# Mutations in a nanobody against a Thermococcus HEPN domain-containing protein

Target, the HEPN domain-containing protein from Thermococcus: MEVAKYSLWDMLDSLKGAEDRNDPSSGYLYHLALSRALEVYSKFLGVEIPPASKVCHLFGDKGFRKAYMFGEFPDREFVGLFLNALERSKAENLERVITHIFKRMGGFNINGWRLRTKALDSL

Starting nanobody (VHH), numbered sequentially along the chain: QVQLVESGGGLVQAGGSLRLSCTASGRTSSTSAMAWFRQAPGKERDRVSAIHIYLDVTWYHDSVKGRFTISRDNAKNTVYLQMNSLKPEDTAVYYCAAAGRVKAYTADDYDYWGQGTQVTVSS

The two are predicted to dock like this:
């Protein structure tokens, strides 16, 4: 669980750097990280990962969700943040998704990598 | 672009208290972290405390733990540093800084800086 959080944090940091440089890879990194966030959070919640081709309909359309026999995602605030991040591919929107799921997953130590580096340096 | 304006510095007796404020304006949604740094004469800028804007997770340098408290008012885009039990060694220029990147640990990681406010602690 902590490894998945650090991986998402690293992806978000890389994305923010790429976005600042107007790097063509930023759109690719954005959607990779957003997809990974959905996967990680779905596994944490113990729910089926919504398929990419149907996620907008499963999250946004009660009738489609019912007809597809898919349960309601158990975090409505996440659904709103995720749909907004799908619509507006800016790193700040992905950050809101990632930080939301980190709070729900027991928090996050933003200085964890630095602490490990410090221990190695002192040896 | 983000502009940062500090206030609240001054001269105080040892054992006293000061409260620093930093108000951010401009494109504040692009920033992830805010921090207070301090620089004493002949020394490098050191990070004193930091807060992640969306996680509300805080960090303190060991030299200020238990004496300083960082907090944030989201509605005002303002970060505070409450400095209690001040010592002469706390004397420095205090700078507010903000980072767009989420891995922001040293001064080089911060993109936006205030002009600084002098804090002087007399014995």
């Amino acid at each position: 669980m902590e490894v998945a959080k650090y991986s998402l944090w690293d992806m978000l940091d890389s994305l923010k750097g790429a976005e600042d440089r107007n790097d063509p890879s930023s759109g690719y990194l954005y959607h990779l990280a957003l997809s990974r966030a959905l996967e990680v959070y779905s596994k944490f919640l113990g729910v089926e990962i919504p398929p990419a081709s149907k996620v907008c309909h499963l999250f946004g359309d009660k009738g489609f969700r019912k007809a597809y026999m898919f349960g309601e995602f158990p975090d409505r605030e996440f659904v709103g943040l995720f749909l907004n991040a799908l619509e507006r591919s800016k790193a700040e929107n992905l950050e809101r998704v990632i930080t939301h799921i980190f709070k729900r997953m027991g928090g996050f130590n933003i200085n964890g990598w630095r602490l490990r580096t410090k221990a190695l340096d002192s040896l | 672009q983000v502009q940062l304006v500090e206030s609240g510095g001054g001269l105080v007796q040892a054992g006293g208290s000061l409260r620093l404020s930093c108000t951010a304006s401009g494109r504040t949604s692009s920033t992830s972290a805010m921090a207070w740094f301090r620089q004493a004469p002949g020394k490098e800028r050191d990070r004193v405390s930091a807060i992640h804007i969306y996680l509300d997770v805080t960090w303190y340098h060991d030299s200020v733990k238990g004496r300083f408290t960082i907090s944030r008012d989201n509605a005002k885009n303002t970060v505070y540093l409450q400095m209690n039990s001040l010592k002469p060694e706390d004397t420095a220029v205090y700078y507010c800084a903000a980072a767009g990147r989420v891995k922001a640990y040293t001064a080089d990681d911060y993109d936006y800086w205030g002009q600084g406010t002098q804090v002087t602690v007399s014995s």

All structures and outcomes here are computed predictions, and none has been tested experimentally.

## The CDR1 and CDR3 contacts

Trial 1 introduces R27P and S32N, which together amount to a predicted downgrade in binding from the starting design, the initial reference. In the reference, binder R27 forms a salt bridge with target E92, and binder S32 hydrogen-bonds to target K16 and E95. The variant cannot be placed reliably, so its contacts are unknown, but proline has no charge to sustain the salt bridge.

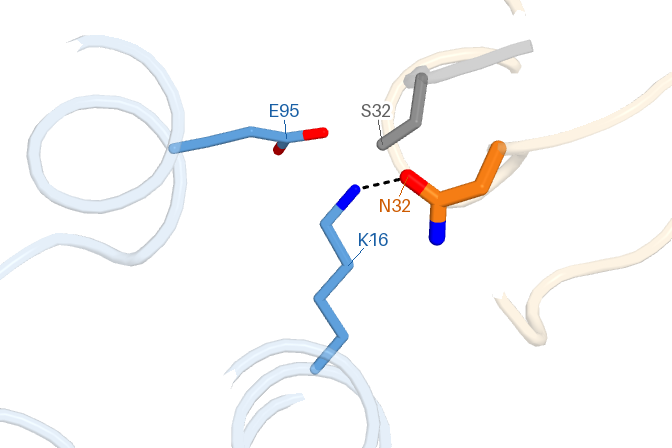
S32N beside target K16 and E95, with the old side chain gray, the new one orange and target residues blue. Here and below, any dashes link polar atoms that lie close in one sampled model; some don't hold up in repeat predictions, and the text doesn't count them.

Trial 2 combines S29W and G100A. All told, this variant is predicted to bind more weakly than the reference. Binder S29 hydrogen-bonds to target E92, and the backbone of binder G100 to target K16. No dependable arrangement emerges for the variant; tryptophan may be too bulky for the serine's polar site.

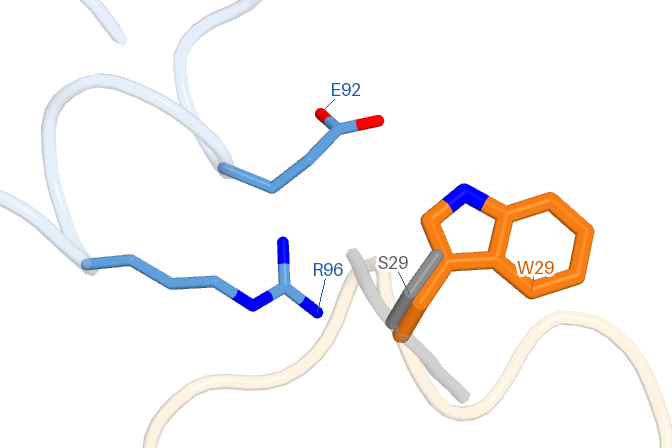
S29W beside target E92 and R96.

Trial 3 places A99G and Y105H in CDR3: likely a poorer binder than the reference, by prediction. Binder A99 has no stable target contact, while Y105 rests against target R114. The new contacts are unresolved. Histidine may cover the arginine less well, or glycine may loosen the loop.

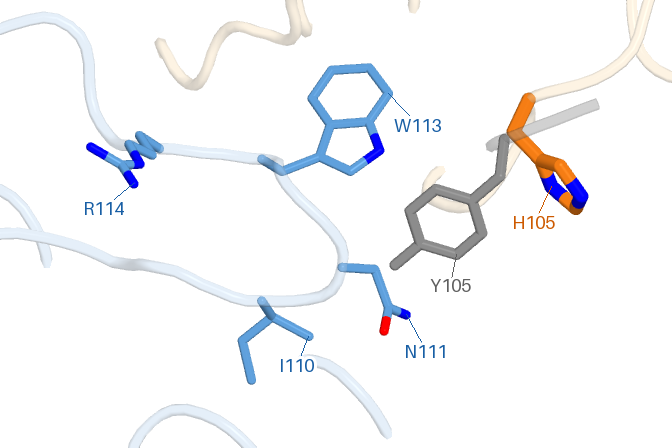
Y105H with target I110, N111, W113 and R114.

In trial 4, predicted binding by the S32N and V102H variant trails the reference by a wide margin. Binder V102 nestles among target W9, L12, D13 and K16, while binder S32 bonds to target K16 and E95. The variant's placement is uncertain, but a larger, polar histidine plausibly fits poorly into the valine's partly hydrophobic pocket.

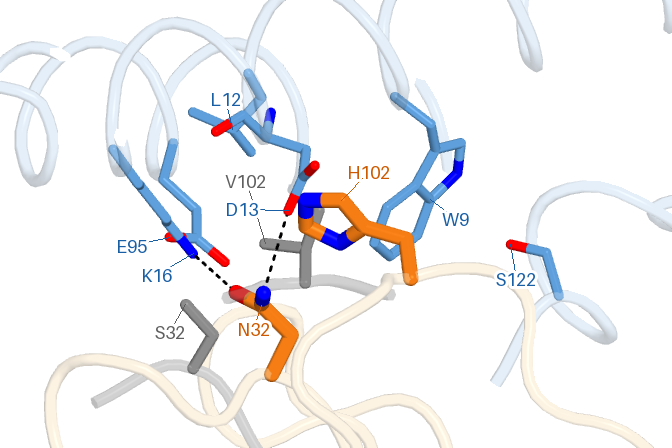
V102H and S32N with target W9, L12, D13, K16 and E95.

## The surface around target W9, D13 and K16

The trial 5 pair, S30K and L55E, counts as a downgrade to modelled binding. Binder S30 only grazes target K16 and E92, whereas L55, in CDR2, lies against target W9, T99 and F108. Although the variant has no trustworthy placement, putting a charge on this largely nonpolar patch is a likely cost.

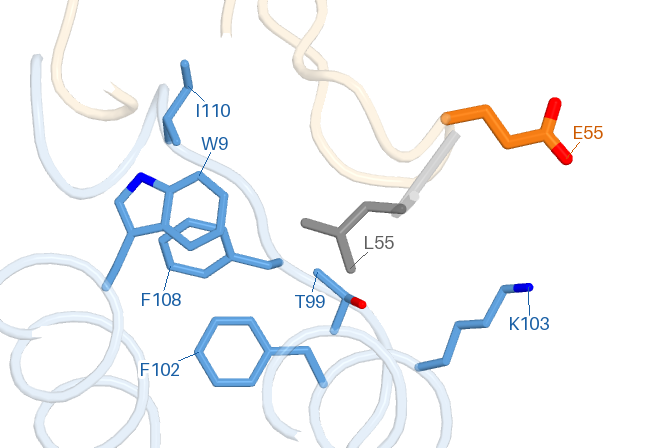
L55E with target W9, T99, F102, K103, F108 and I110.

Trial 6 makes G100I and V102P in CDR3. Overall, the variant is predicted to bind more strongly, and it becomes the reference. Binder I100 leans on target K16, where glycine offered a backbone hydrogen bond, and binder P102 keeps the valine's packing with target W9, L12, D13 and K16. Hydrogen bonds from binder positions 101 and 102 to target D13 disappear, while the backbone of binder S30 gains one to target K16. Added packing and a stiffer loop may outweigh the losses, though neither mutation is tested alone.

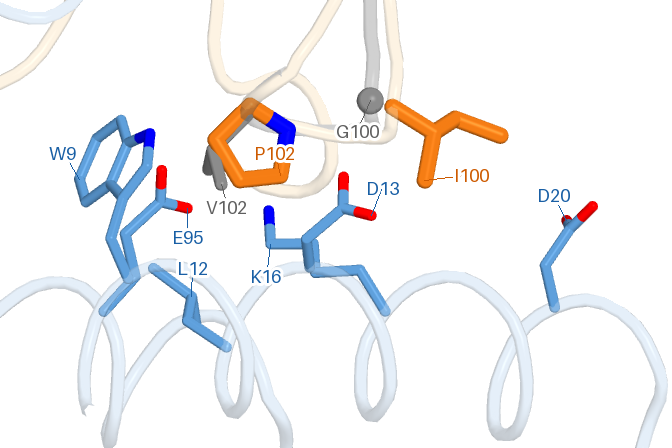
V102P and G100I with target W9, L12, D13, K16, D20 and E95.

Trial 7 puts S32H and L55W in the binder: by prediction, a far poorer binder than the new reference. Binder S32 bonds to target K16 and E95, and binder L55 fits against target W9, T99 and F108. Both replacements are larger and may crowd these sites, although the variant's own contacts cannot be established.

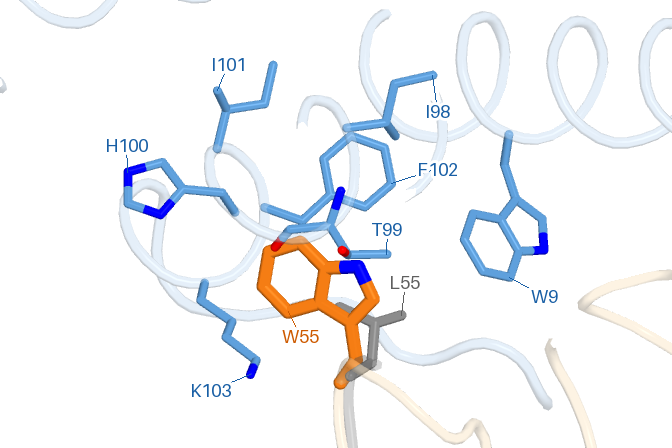
L55W, laid onto the earlier design's pose, near target W9, I98, T99, F102 and K103.

In trial 8, computed binding by the D56Y and R101L variant falls far behind the reference. Binder D56 only brushes target K103, but binder R101 runs along target D13, K16 and G17 and forms a salt bridge with D13. Leucine cannot supply that charge, which may be why the variant finds no settled position.

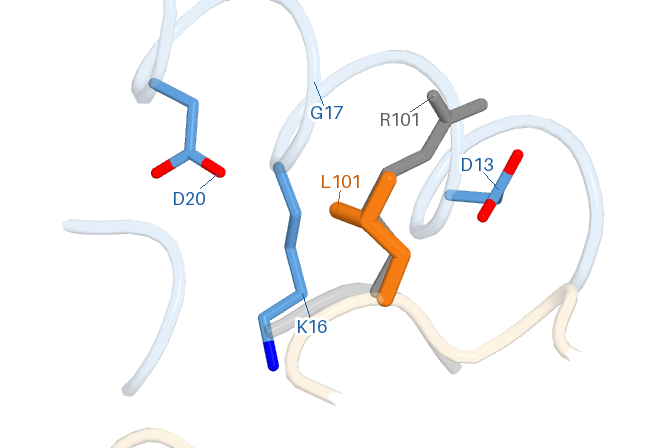
R101L with target D13, K16, G17 and D20.

Trial 9 pairs S29A with R101L, a large downgrade to predicted binding. Alanine lacks the hydroxyl available to binder S29 for bonding to target E92, and leucine again removes the salt bridge to target D13. The new contacts are undefined, but a large drop with different partner mutations casts suspicion on R101L.

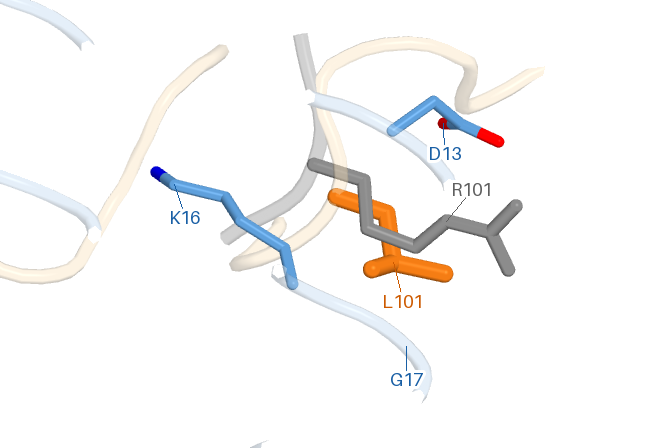
R101L with target D13, K16 and G17.

## The CDR2 and CDR3 contacts

Trial 10 introduces H52Y and Y105F. Taken together, they are predicted to strengthen binding, and both join I100 and P102 in the reference. Binder Y52 keeps the histidine's contact with target I110 but gives up target W9 and the hydrogen bond to E95. Binder Y105 only skims target I110 in the preceding design, whereas F105 settles against target W113 and R114, whose ring and long side chain plausibly suit a nonpolar aromatic group. Elsewhere, binder Y54 gains a hydrogen bond to target R96, and binder K103 loses its salt bridge with target D10 and its packing with W9 and D13.

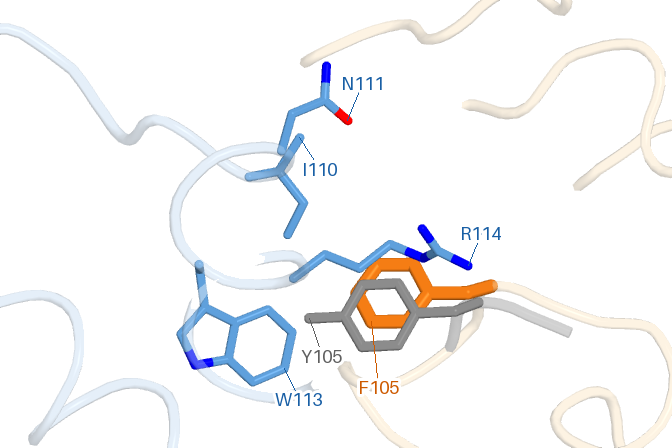
Y105F with target I110, N111, W113 and R114.

Trial 11 brings I100D and R101P into CDR3: expected to be a much poorer binder than the reference. Binder I100 meets target K16 through packing and a backbone hydrogen bond, and binder R101 pairs with target D13. The variant cannot be positioned with confidence. It removes a positive charge and adds a negative one near that aspartate, which is probably unfavorable.

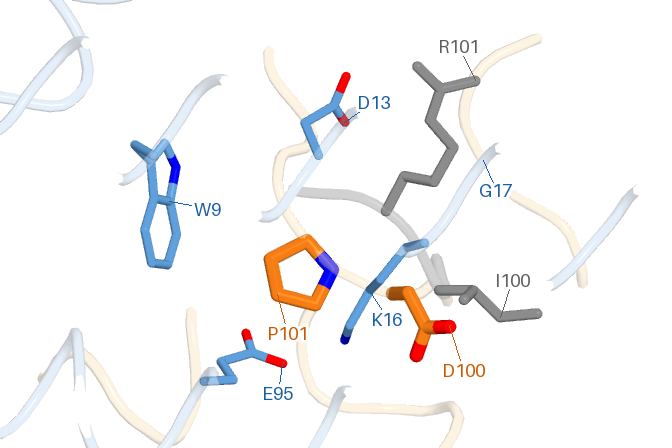
R101P and I100D, laid onto the earlier design's pose, with target W9, D13, K16, G17 and E95.

In trial 12, modelled binding by the Y54H and P102L variant trails the reference. Binder Y54 lies across target E95, R96 and T99, with a hydrogen bond to R96 and a backbone one to target K103; H54 retains only the E95 contact. Binder L102 keeps the proline's contacts with target W9, L12 and D13, adding K16 and a backbone bond to D13. Other contacts appear nearby, but binder S30, S32 and I100 each lose a hydrogen bond. These mixed changes do not clearly explain the decline.

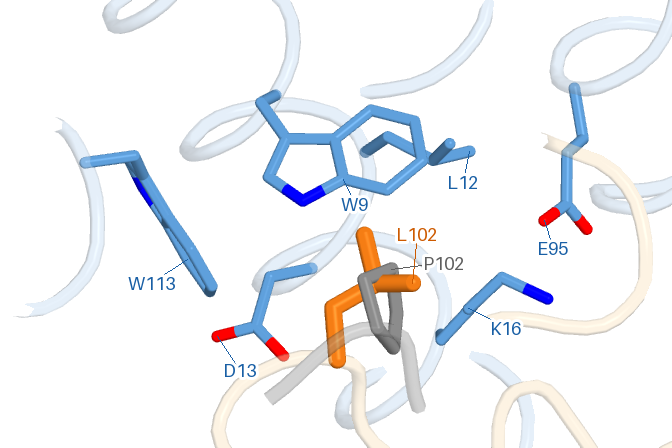
P102L with target W9, L12, D13, K16, E95 and W113.

The trial 13 mutations, L55I and P102E, represent a large downgrade to expected binding. Binder L55 contacts target W9, T99 and F108, and binder P102 sits against target W9, L12 and D13. The variant's geometry is uncertain. Glutamate would bring a charge into a partly nonpolar pocket beside an aspartate, and isoleucine's different branching may add to the cost.

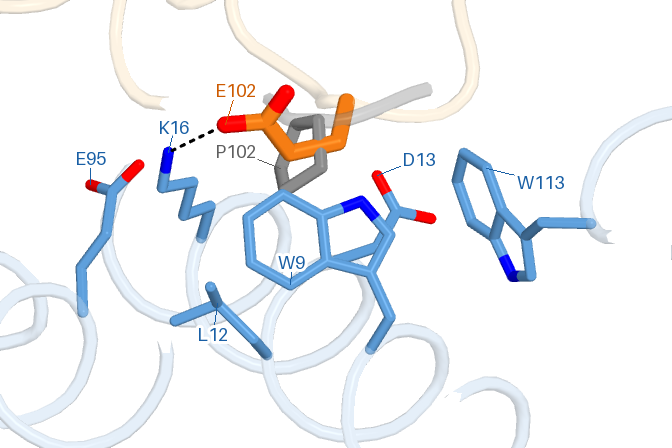
P102E with target W9, L12, D13, K16, E95 and W113.

Trial 14 makes Y54F and D56N in CDR2. On balance, the variant is predicted to bind more weakly. Binder F54 still covers target E95, R96 and T99 but lacks the hydrogen bonds to target R96 and K103. Binder N56 loses the aspartate's marginal contact with target K103. An aromatic ring with no polar group may be a poor match for this charged surface.

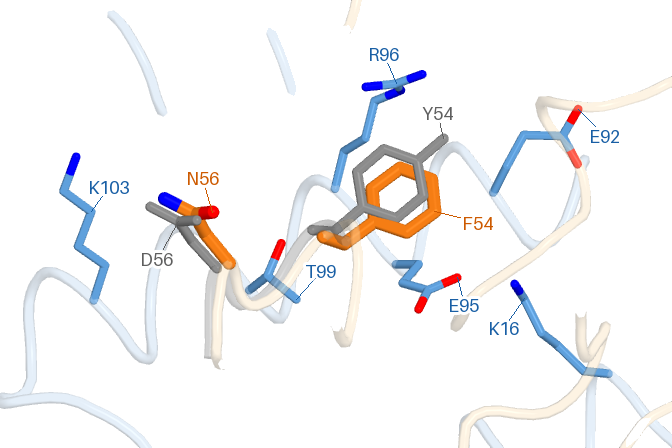
Y54F and D56N with target K16, E92, E95, R96, T99 and K103.

## The charged patches at target E92, D13 and E95

Trial 15 sets S29N and F105Y in the binder: likely a poorer binder than the reference, as modelled. Binder N29 touches target E92 without the serine's hydrogen bond. The restored binder Y105 keeps target R114 but loses W113, while binder K103 regains packing with target D13. The result agrees with a preference for phenylalanine at position 105, although the lost hydrogen bond could also account for it.

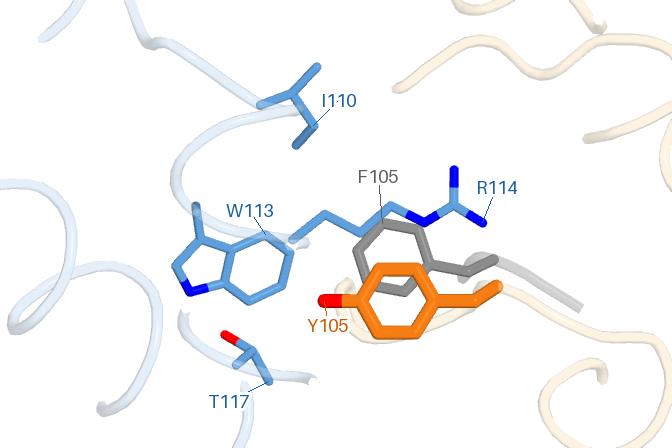
F105Y with target I110, W113, R114 and T117.

In trial 16, predicted binding by the D56R and R101G variant lags far behind the reference, and no reliable complex emerges. Glycine removes the side chain that spans target D13, K16 and G17, along with its salt bridge. Arginine at binder position 56 may also repel target K103, which the aspartate only just reaches.

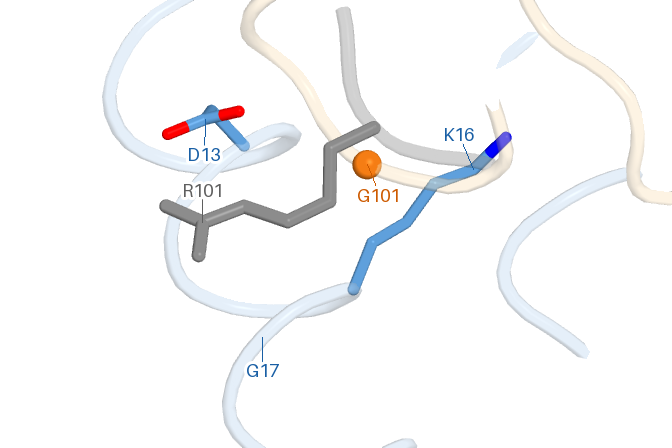
R101G, laid onto the earlier design's pose, with target D13, K16 and G17.

Trial 17, R101Y with K103Y, is a steep downgrade to computed binding. Binder R101 forms a salt bridge with target D13. Binder K103 forms one with target D121, contacts W113 and makes a backbone hydrogen bond to D13. The tyrosines' contacts are unknown, but neutral rings cannot replace either charge pair, which probably contributes to the drop.

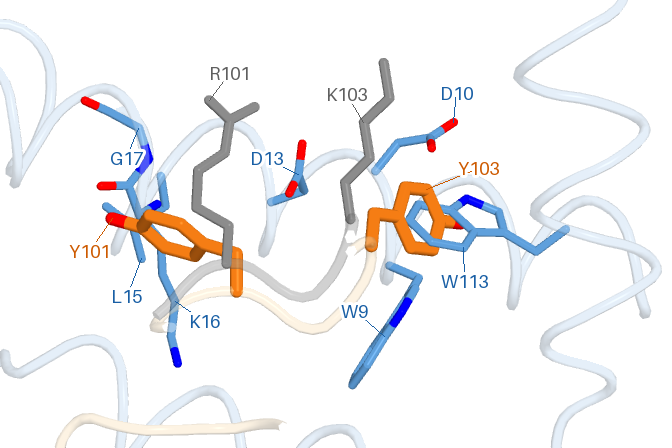
R101Y and K103Y, laid onto the earlier design's pose, with target W9, D10, D13, K16, G17 and W113.

Trial 18 combines T31V and Y54S. All told, the variant is predicted to bind more strongly, and both mutations are kept. Binder position 31 only grazes target K16 before and after. Binder S54 trades the tyrosine's broad contacts for packing and a hydrogen bond with target E95. Binder I100 gains contact with target D20, and binder P102 with target W113. Meanwhile, binder S30 and S32 lose hydrogen bonds to target K16 and E95, respectively, and binder L55 leaves target T99. The small serine may let the loops reseat more favorably, but its effect cannot be separated from that of T31V.

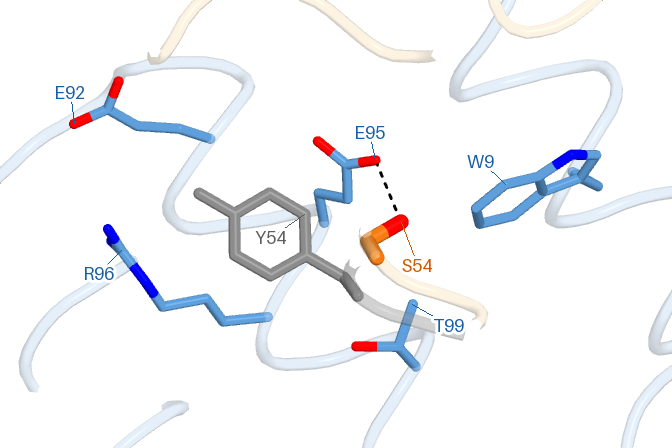
Y54S with target W9, E92, E95, R96 and T99.

## The whole interface

The best design carries T31V, H52Y, Y54S, G100I, V102P and Y105F. It is predicted to bind far better than the starting nanobody, with moderate confidence in the modelled interface.

Final sequence: QVQLVESGGGLVQAGGSLRLSCTASGRTSSVSAMAWFRQAPGKERDRVSAIYISLDVTWYHDSVKGRFTISRDNAKNTVYLQMNSLKPEDTAVYYCAAAIRPKAFTADDYDYWGQGTQVTVSS

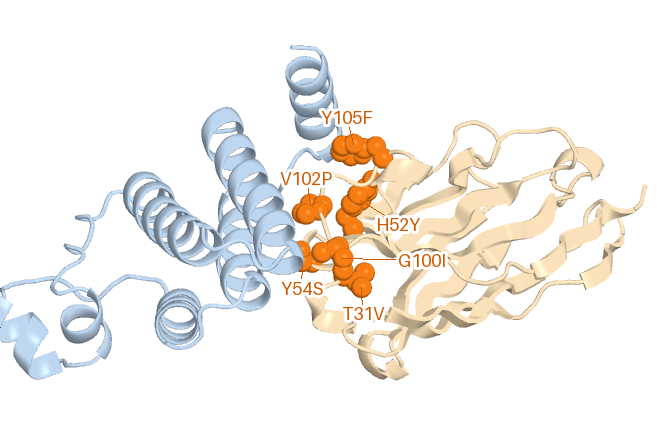
The final complex, with the target pale blue, the binder pale orange and side chains that differ from the start as orange spheres.

The predictions favor an interface centered on CDR3, though every mutation comes paired, so preferences at single positions are inferences. Binder position 101 appears to need arginine against target D13, since every variant replacing it is predicted to bind far more weakly. Its neighbors do best as nonpolar residues: isoleucine at 100 by target D20, and compact proline at 102 among target W9, D13, K16 and W113. Binder K103 supplies a positive charge for target D121, and binder F105 a nonpolar ring for target W113 and R114.

In CDR2, the predictions favor leucine at 55 against target W9 and F108, tyrosine at 52 against target I110, and a small hydrogen-bonding serine at 54 facing target E95. In CDR1, they favor serines at 29 and 32, bonded to target E92 and K16, respectively. They argue against enlarging those CDR1 serines, reshaping binder L55, putting a larger side chain at 102, introducing acidic residues at 55, 100 or 102, and stripping CDR3 of its positive charges.